# Designing an antibody Fv against a GRAM domain-containing protein

The target is a GRAM domain-containing protein from Streptosporangiaceae: MDEQELAKIFRDTDLVPAPGESVLHKGVANLWAGPEAVGGRLWLTSRVLVFRSHAVNVQTGVWAWPLEEIVSTAPVNTLGIVPNGLEVVLRNGERVRFVVRKRRAWMQAIQHANG

The starting heavy (HC) and light (LC) chains, each numbered sequentially: VH: QVKLQQSGAEFVKAGASVKLSCKTSGYTSTFLIIHWVKQSPGQGLEWIGEIYTAFGETNYNQKFKGKATLTVDKSSSTAYMHLNSLTSEDSAVYYCTSRDGKDASWGQGTTVTVSS VL: DIELTQSPLSLPVSLGDQASISCTSSQSLSFAVLENGLHWYLQKPGQSPKLLIYTVSNRASGVPDRFSGSGSGTDFTLKISRVEAADLGIYFCSQRVGSSVTFGGGTKLEIK

Backbone model:
């Protein structure tokens, strides 16, 4: 595990790498930010889920959710038929929707990180 | 807990440059984010920019691009801000501050007074 | 760029009063949780600012529970349930969005 890699993931946030923090899962993803799907990359660390956008002119470039704010995940088919949607349910009831590859692996990784 | 000690007051003529320092100590993390903030007389706080001490990467408020340059010397644990081409509008108290998620430390401030 | 508008600019109070300070962001935060949320600082006379509330509603270490923060979207509030003399000073909200950080214009809490 490399604190330098985590520092790059956390750039443009107020997060700094914690001792012992590691990257548990990562991949290309889209984030639904309102009506818009934003392309980027998603990382799961031992304490936070971070999405970084590829698009510099559409939205803020980074979003982060502490693991303690994530209560569950669920599969959600894109347009009702494409089995690549991942929904993350937050403690306040909000739902964050991603399009990912191998969504079952993401769900397992998040569940394992939350113990 | 991070402690931030800033350099002393600066009295300089318009057109000159100044380099302010912010020495860090008392922390347990290898990486910090050091922000610089301007407070003009009778005005609020203005964010100048930030530097990531691990790599020296910076982000600047657009207003201060060309005016301020942020650097860090890892061997002395000291962050610097260089202000060039000083005018009376640059007279202010300048703070460095470090935030680590849920904690924040502020330096005591450095007063810069620019005379014509 | 984000603009943060605080109101009121000056809030005269008597000791023991409740106080409420507003911060309105020009840009809504997406998905509410996070590191890039809204923070509150207090600057007492002659002192550096100190962190009071981080990420909308979390009190910084050593901050009394009479301080509370709330809000979502664009509208955020700092409340003081019973003002003490030590609470007097200028309150600033602050927000990061990506590579940019902004402070509100400040609210001066002062004695009537």
């Amino acid at each position: 595990m490399d604190e330098q890699e985590l520092a790059k993931i956390f750039r443009d946030t107020d997060l700094v790498p914690a001792p012992g923090e590691s990257v548990l899962h990562k991949g290309v993803a889209n984030l639904w930010a309102g009506p818009e799907a934003v392309g980027g990359r998603l990382w799961l660390t031992s304490r936070v889920l971070v999405f970084r956008s590829h698009a510099v002119n559409v939205q803020t470039g980074v979003w982060a959710w502490p693991l303690e704010e994530i209560v569950s995940t669920a599969p959600v088919n894109t347009l009702g038929i494409v089995p690549n949607g991942l929904e993350v349910v937050l403690r306040n009831g909000e739902r964050v929707r991603f399009v990912v590859r191998k969504r079952r692996a993401w769900m397992q990784a998040i569940q394992h990180a939350n113990g | 807990q991070v402690k931030l000690q800033q350099s002393g007051a600066e009295f300089v003529k318009a057109g000159a440059s100044v380099k302010l320092s912010c020495k860090t100590s008392g922390y347990t993390s290898t990486f910090l984010i050091i922000h610089w903030v301007k407070q003009s007389p009778g005005q609020g706080l203005e964010w100048i920019g930030e530097i990531y001490t691990a790599f020296g990467e910076t982000n600047y408020n657009q207003k201060f691009k060309g005016k301020a340059t942020l650097t860090v010397d890892k061997s002395s644990s000291t962050a610097y801000m260089h202000l060039n081409s000083l005018t009376s509008e640059d007279s202010a108290v300048y703070y460095c501050t470090s935030r680590d998620g849920k904690d924040a430390s502020w330096g005591q401030g450095t007063t810069v007074t620019v005379s014509s | 760029d984000i603009e943060l508008t605080q109101s009121p600019l000056s809030l005269p109070v008597s000791l023991g009063d409740q106080a409420s300070i507003s911060c309105t962001s020009s840009q809504s935060l997406s998905f509410a949780v996070l590191e890039n949320g809204l923070h509150w600082y207090l600057q007492k006379p002659g002192q550096s600012p100190k962190l009071l509330i981080y990420t909308v509603s979390n009190r910084a270490s050593g901050v009394p529970d009479r301080f509370s923060g709330s809000g979502s979207g664009t509208d955020f509030t700092l409340k003081i349930s019973r003002v003490e003399a030590a609470d007097l000073g200028i309150y600033f909200c602050s927000q990061r969005v990506g590579s940019s950080v902004t402070f509100g214009g400040g609210t001066k809490l002062e004695i009537k």

All structures and binding outcomes here are computational predictions, not measurements.

## CDR-L1 and the CDR3 loops

Round 1, LC F31A + LC S99V, is predicted to destabilize the complex severely. LC F31 in CDR-L1 starts against target L31, A33, W65 and V96, while LC S99 only grazes target D12. The variant cannot be placed reliably. Removing a ring from that hydrophobic patch is a plausible cause, though neither change is tested alone.

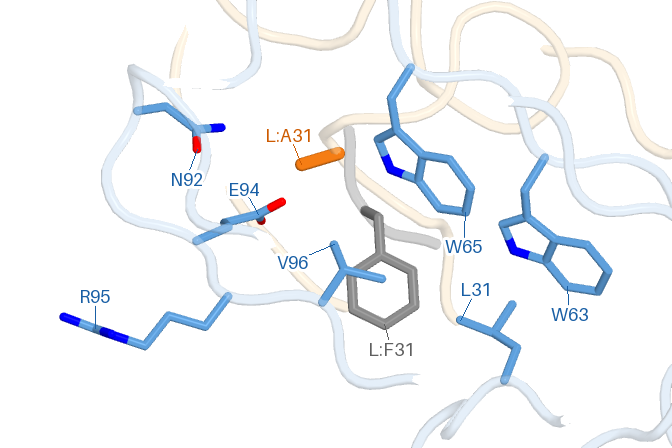
LC F31A, with the old side chain gray, the new one orange, and target residues including L31, W65 and V96 blue. Only one of the repeated predictions is pictured each time, with dashes for its possible hydrogen bonds; the description keeps to bonds found in a majority of the models.

Round 2 examines LC V33N, and predicted binding is diminished. Valine rests against target E69, whereas asparagine hydrogen-bonds to the target D12 backbone and touches T13. HC F31, Y52 and F55 lose contacts, which may outweigh the new bond.

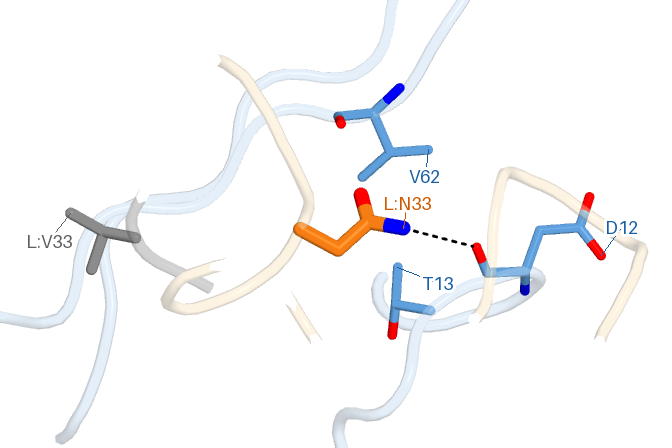
LC V33N near target D12 and T13, with the old binder overlaid on the new pose.

In round 3, HC D100T + LC R96K makes predicted binding far inferior to that of the best design so far. HC D100 lay against target V16, and LC R96 along target D12, T13 and D14, salt-bridging D14. No dependable pose emerges. Lysine keeps the charge but lacks arginine's flat guanidinium group, although either change could be responsible.

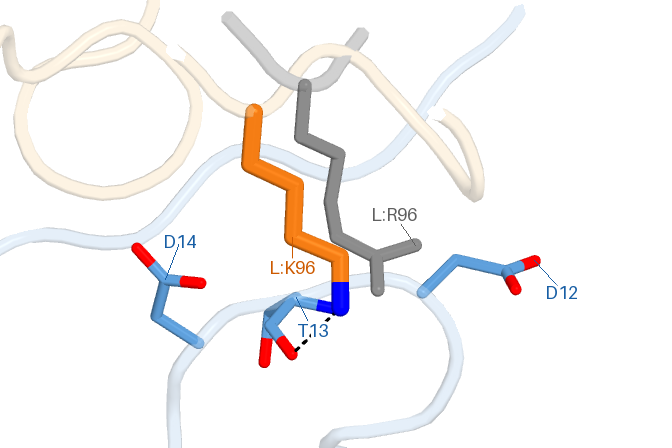
LC R96K beside target D12, T13 and D14.

## CDR-H2 and the light-chain loops

For round 4, the model suggests that HC Y52R + LC A32S + LC V97F raises affinity, so all three are kept. HC Y52 touched target R11 and bonded to the backbone of D12 and T13. In a shifted pose, arginine bonds to the target backbone at F10, T13 and L15, a natural job for a group rich in hydrogen-bond donors. LC S32 now meets target W63 and LC F97 meets target Q59 and T60, where their predecessors made little contact. The credit cannot be divided.

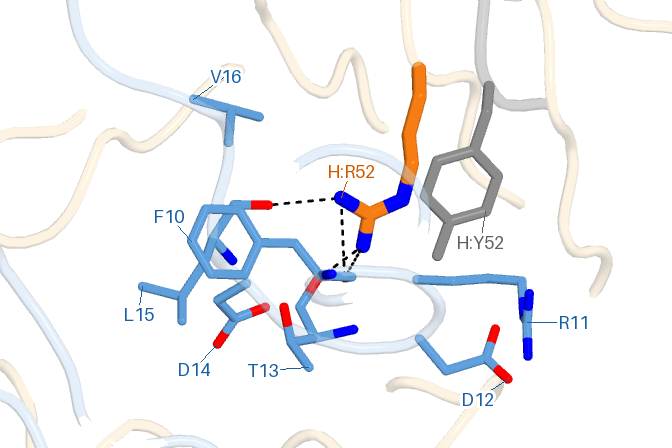
HC Y52R beside target residues F10 through V16.

What LC S32D does to predicted binding in round 5 is reduce it sharply. Serine sat against target W63, and the aspartate variant has no trustworthy placement. Burying a charge beside that ring may be costly.

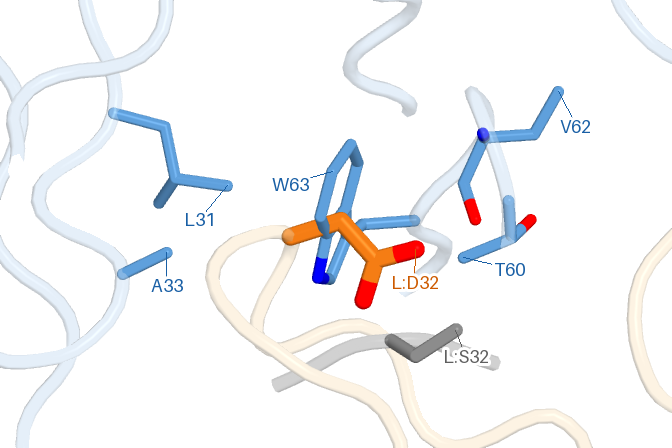
LC S32D overlaid on the earlier pose, near target V62 and W63.

Round 6 brings HC R52F + LC R96H, which greatly weakens modelled binding. With no reliable pose, chemistry is the only guide: phenylalanine cannot supply HC R52's bonds to the target backbone, and a short, mostly neutral histidine is unlikely to keep the salt bridge to target D14.

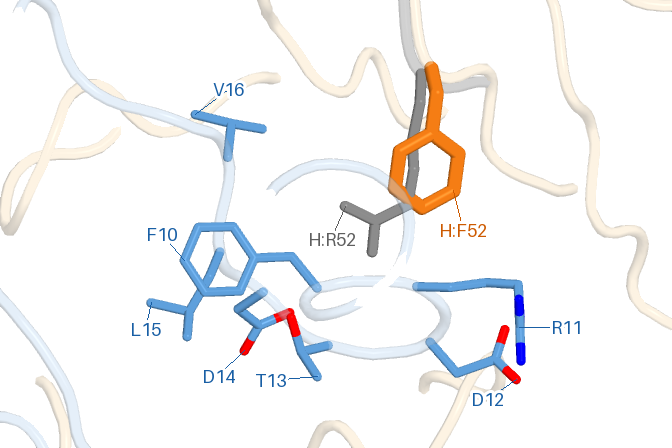
HC R52F overlaid on the earlier pose, near target F10, T13 and L15.

The computed outcome of round 7, HC S29R + HC R99I + LC R96L, is a much less stable complex. HC S29 only brushed target P17, but both replaced arginines salt-bridged target D14. The variant finds no convincing pose, plausibly because that carboxylate loses its charged partners.

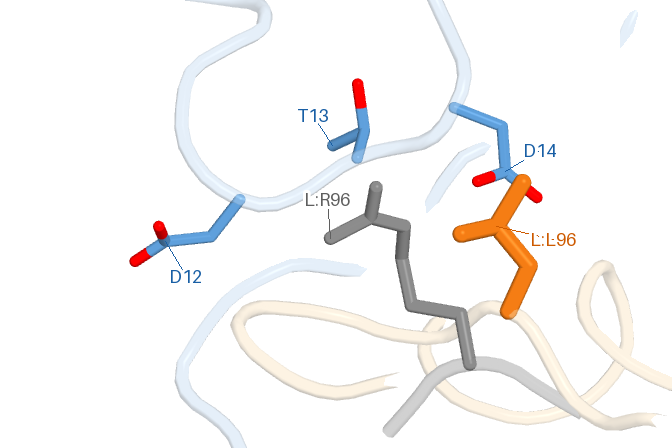
LC R96L overlaid on the earlier pose, near target D12, T13 and D14.

## CDR-L1 and the target strand around W63

Round 8 examines LC V33S, and predicted binding is essentially unaffected. Valine by now only skims target V62, while serine lies against target W63 and W65. Nearby backbone bonds are both gained and lost, perhaps cancelling out. Valine stays.

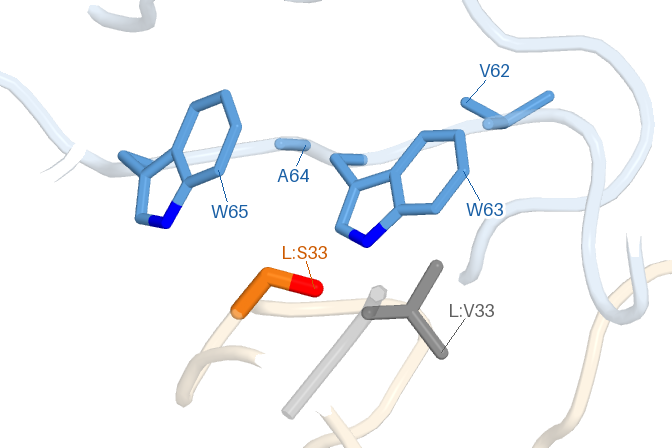
LC V33S beside target W63 and W65.

In round 9, HC R52Y + LC V33N + LC F97S is expected to bind less well than the best design so far. The pose shifts, HC Y52 resumes its original contacts, and LC S97 lets go of target Q59 and T60. LC N33 gains target W63 and a bond to the A64 backbone, but HC E50 moves near the similarly negative target D14. Undoing much of round 4 probably explains the loss.

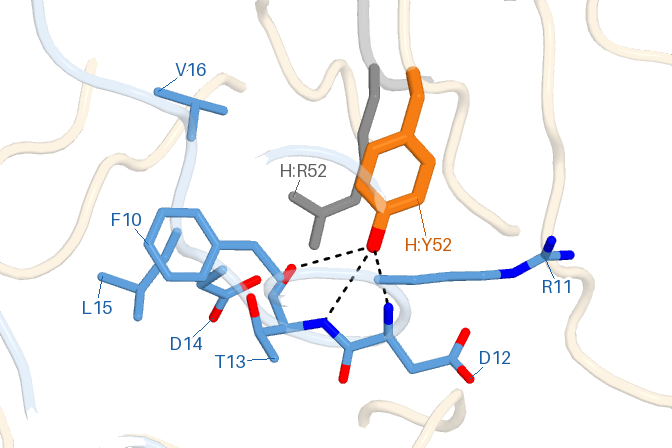
HC R52Y beside target residues F10 through V16.

For round 10, the model puts affinity higher with LC L34A + LC E35I, and both are carried forward. LC L34 had no consistent contact in this pose, and LC E35 hardly reached target A64. Now alanine touches target W65, while isoleucine nestles against target L15, A64 and P66 and pairs backbone to backbone with A64. LC F31 also regains target L31 and W65. This nonpolar surface likely suits isoleucine better than glutamate, though alanine may contribute.

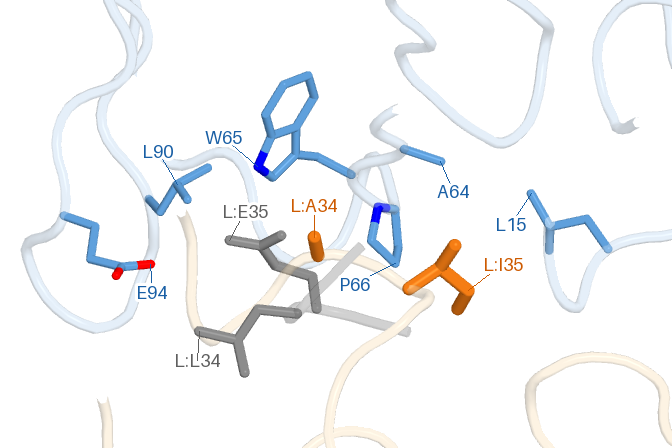
LC L34A + LC E35I near target L15, A64, W65 and P66.

What HC E57D + LC F31L does in round 11 is reduce predicted binding. HC D57 turns a packing contact with target R11 into a salt bridge. However, LC F31 covered target L31, W63, W65 and V96, whereas leucine scarcely reaches W63, and LC S32 loses its bonds to target N92 and E94. Those losses seem to outweigh the salt bridge.

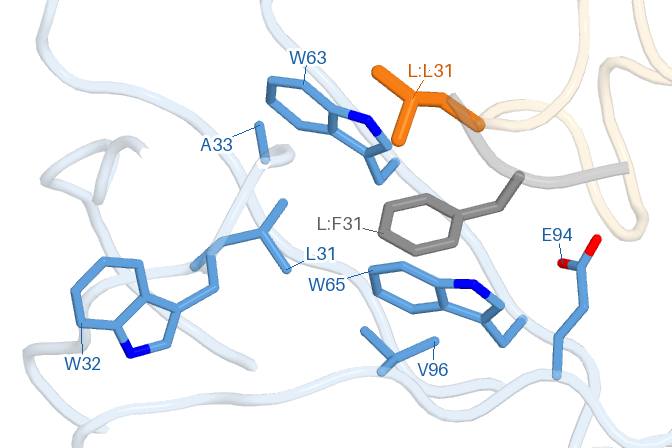
LC F31L near target L31, W63, W65 and V96.

Round 12 brings LC I35Y + LC F97D, which weakens computed binding substantially. Of isoleucine's partners, tyrosine keeps only target L15, and LC F31 loses most of its patch. LC D97 gives up a faint contact with target Q59. Tyrosine may be too bulky to seat the loop, but the added charge could also matter.

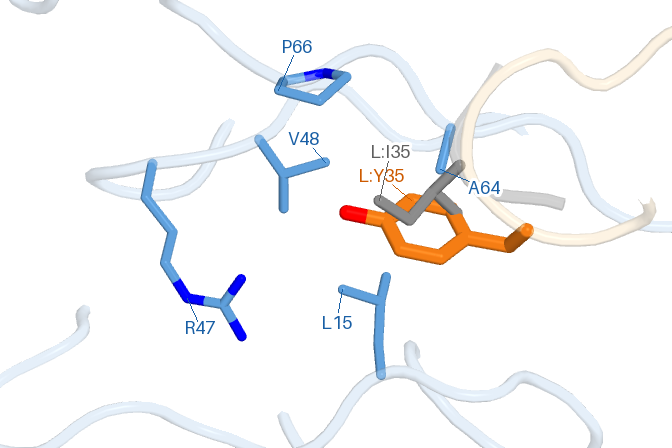
LC I35Y near target L15, A64 and P66.

The predicted outcome of round 13, LC I35S, is a less stable complex. Serine still touches target A64 and bonds to its backbone, but loses target L15 and P66. This isolated change suggests that isoleucine's nonpolar bulk is useful here.

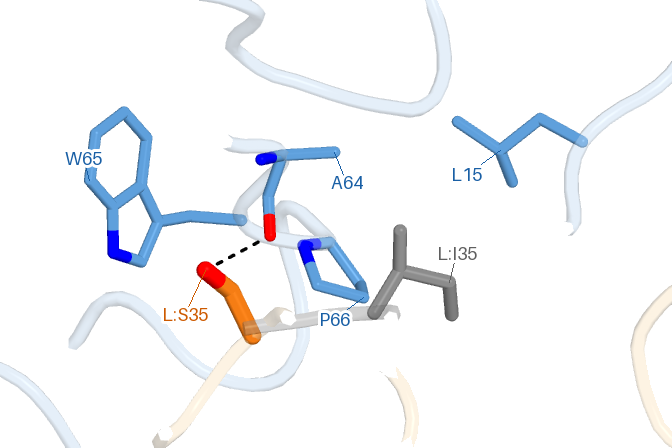
LC I35S near target L15, A64 and P66.

## CDR-H3 and the CDR1 loops

Round 14 examines HC G101Y in CDR-H3. Predicted binding is enhanced, and the change is kept. Glycine made only glancing contact with target D14. Tyrosine lies against target D14, L15 and P66, pairs with the D14 backbone and hydrogen-bonds to E68, while HC D100 gains a salt bridge to target R47. A ring with a polar tip appears well matched to this nonpolar surface with an acidic edge.

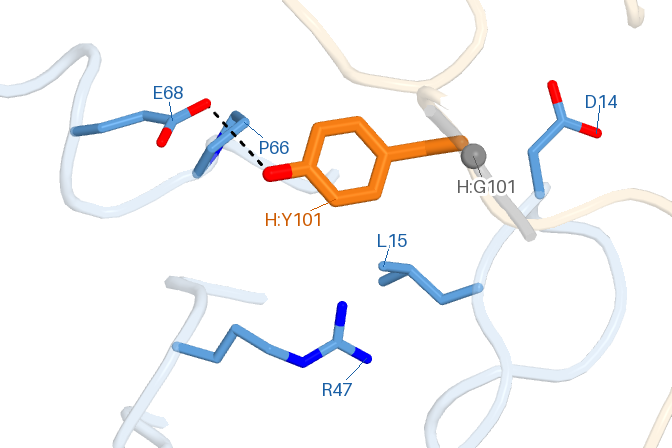
HC G101Y near target D14, L15, P66 and E68.

In round 15, HC S29N leaves expected binding on par with the best design so far. Serine's bond to the target P17 backbone disappears and asparagine finds no lasting partner, so that bond seems dispensable. Serine stays.

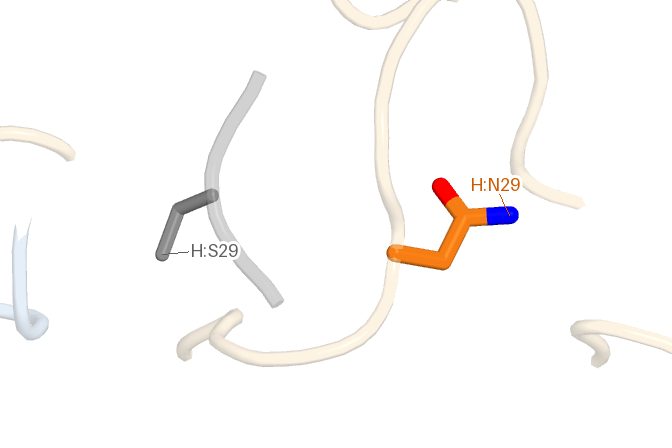
HC S29N, with the old binder overlaid on the new pose and no target residue close enough to draw.

For round 16, the model suggests that LC V33N + LC I35S leaves affinity about where it was, and neither is kept. LC position 33 moves from target E69, L90, N92 and E94 to W63 and W65. LC S35 shifts to target T13 and V62, while LC A34 takes over isoleucine's contacts with target L15 and A64. This rearrangement may explain why changes that hurt separately in earlier designs are tolerated here.

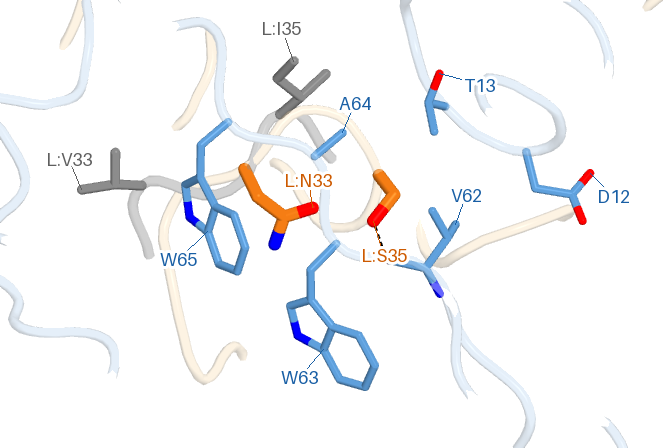
LC V33N + LC I35S near target T13, V62, W63 and W65, with the old binder overlaid on the new pose.

What HC I33D + LC F31L does to predicted binding in round 17 is essentially nothing, and neither is adopted. HC I33 pressed against target D14 and V16, whereas aspartate only brushes T13 and V16. Leucine loses target L31 and V96 but, unlike in round 11, holds target W63 and W65. New bonds from LC Y54 to target E68 and LC R96 to the target T13 backbone may compensate.

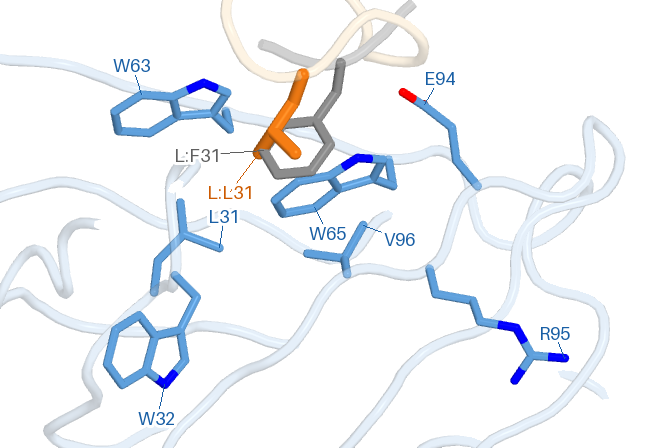
LC F31L near target W63, W65 and V96.

## What the target wants from a binder

The best design overall carries HC Y52R + HC G101Y + LC A32S + LC L34A + LC E35I + LC V97F and is predicted to bind far better than the start: VH: QVKLQQSGAEFVKAGASVKLSCKTSGYTSTFLIIHWVKQSPGQGLEWIGEIRTAFGETNYNQKFKGKATLTVDKSSSTAYMHLNSLTSEDSAVYYCTSRDYKDASWGQGTTVTVSS VL: DIELTQSPLSLPVSLGDQASISCTSSQSLSFSVAINGLHWYLQKPGQSPKLLIYTVSNRASGVPDRFSGSGSGTDFTLKISRVEAADLGIYFCSQRFGSSVTFGGGTKLEIK

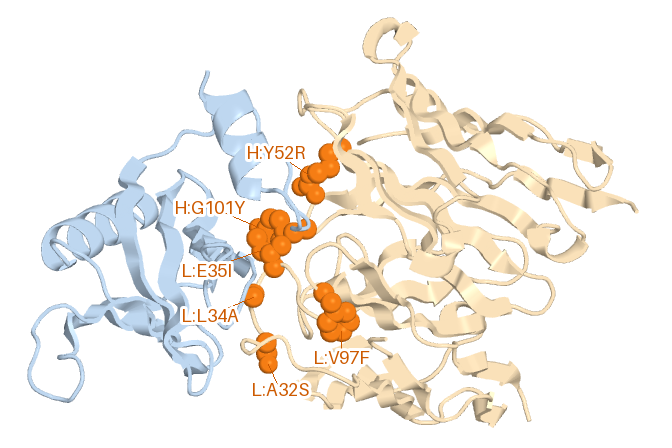
The final complex, with the target pale blue, the binder pale orange and the changed side chains as orange spheres.

Along the target stretch from F10 to L15, the predictions favor positive charge and hydrogen-bond donors: HC R52 for the backbone, and HC R99 and LC R96 for target D14. Every variant replacing any of these arginines fares worse, although always alongside other changes.

On the target's nonpolar surfaces, they favor hydrophobic side chains of suitable shape. LC I35 and HC Y101 share target L15 and P66, with the tyrosine also bonding to target E68, and LC F31 covers the patch around target W63 and W65. Leucine at LC 31 and serine at LC 35 are tolerated only in particular combinations, while HC 29 accepts asparagine and LC 33 accepts serine.

The predictions argue against aspartate at LC 32 and, less cleanly, against alanine at LC 31 or tyrosine at LC 35. They also discourage gaining a hydrogen bond or salt bridge at the cost of established packing elsewhere.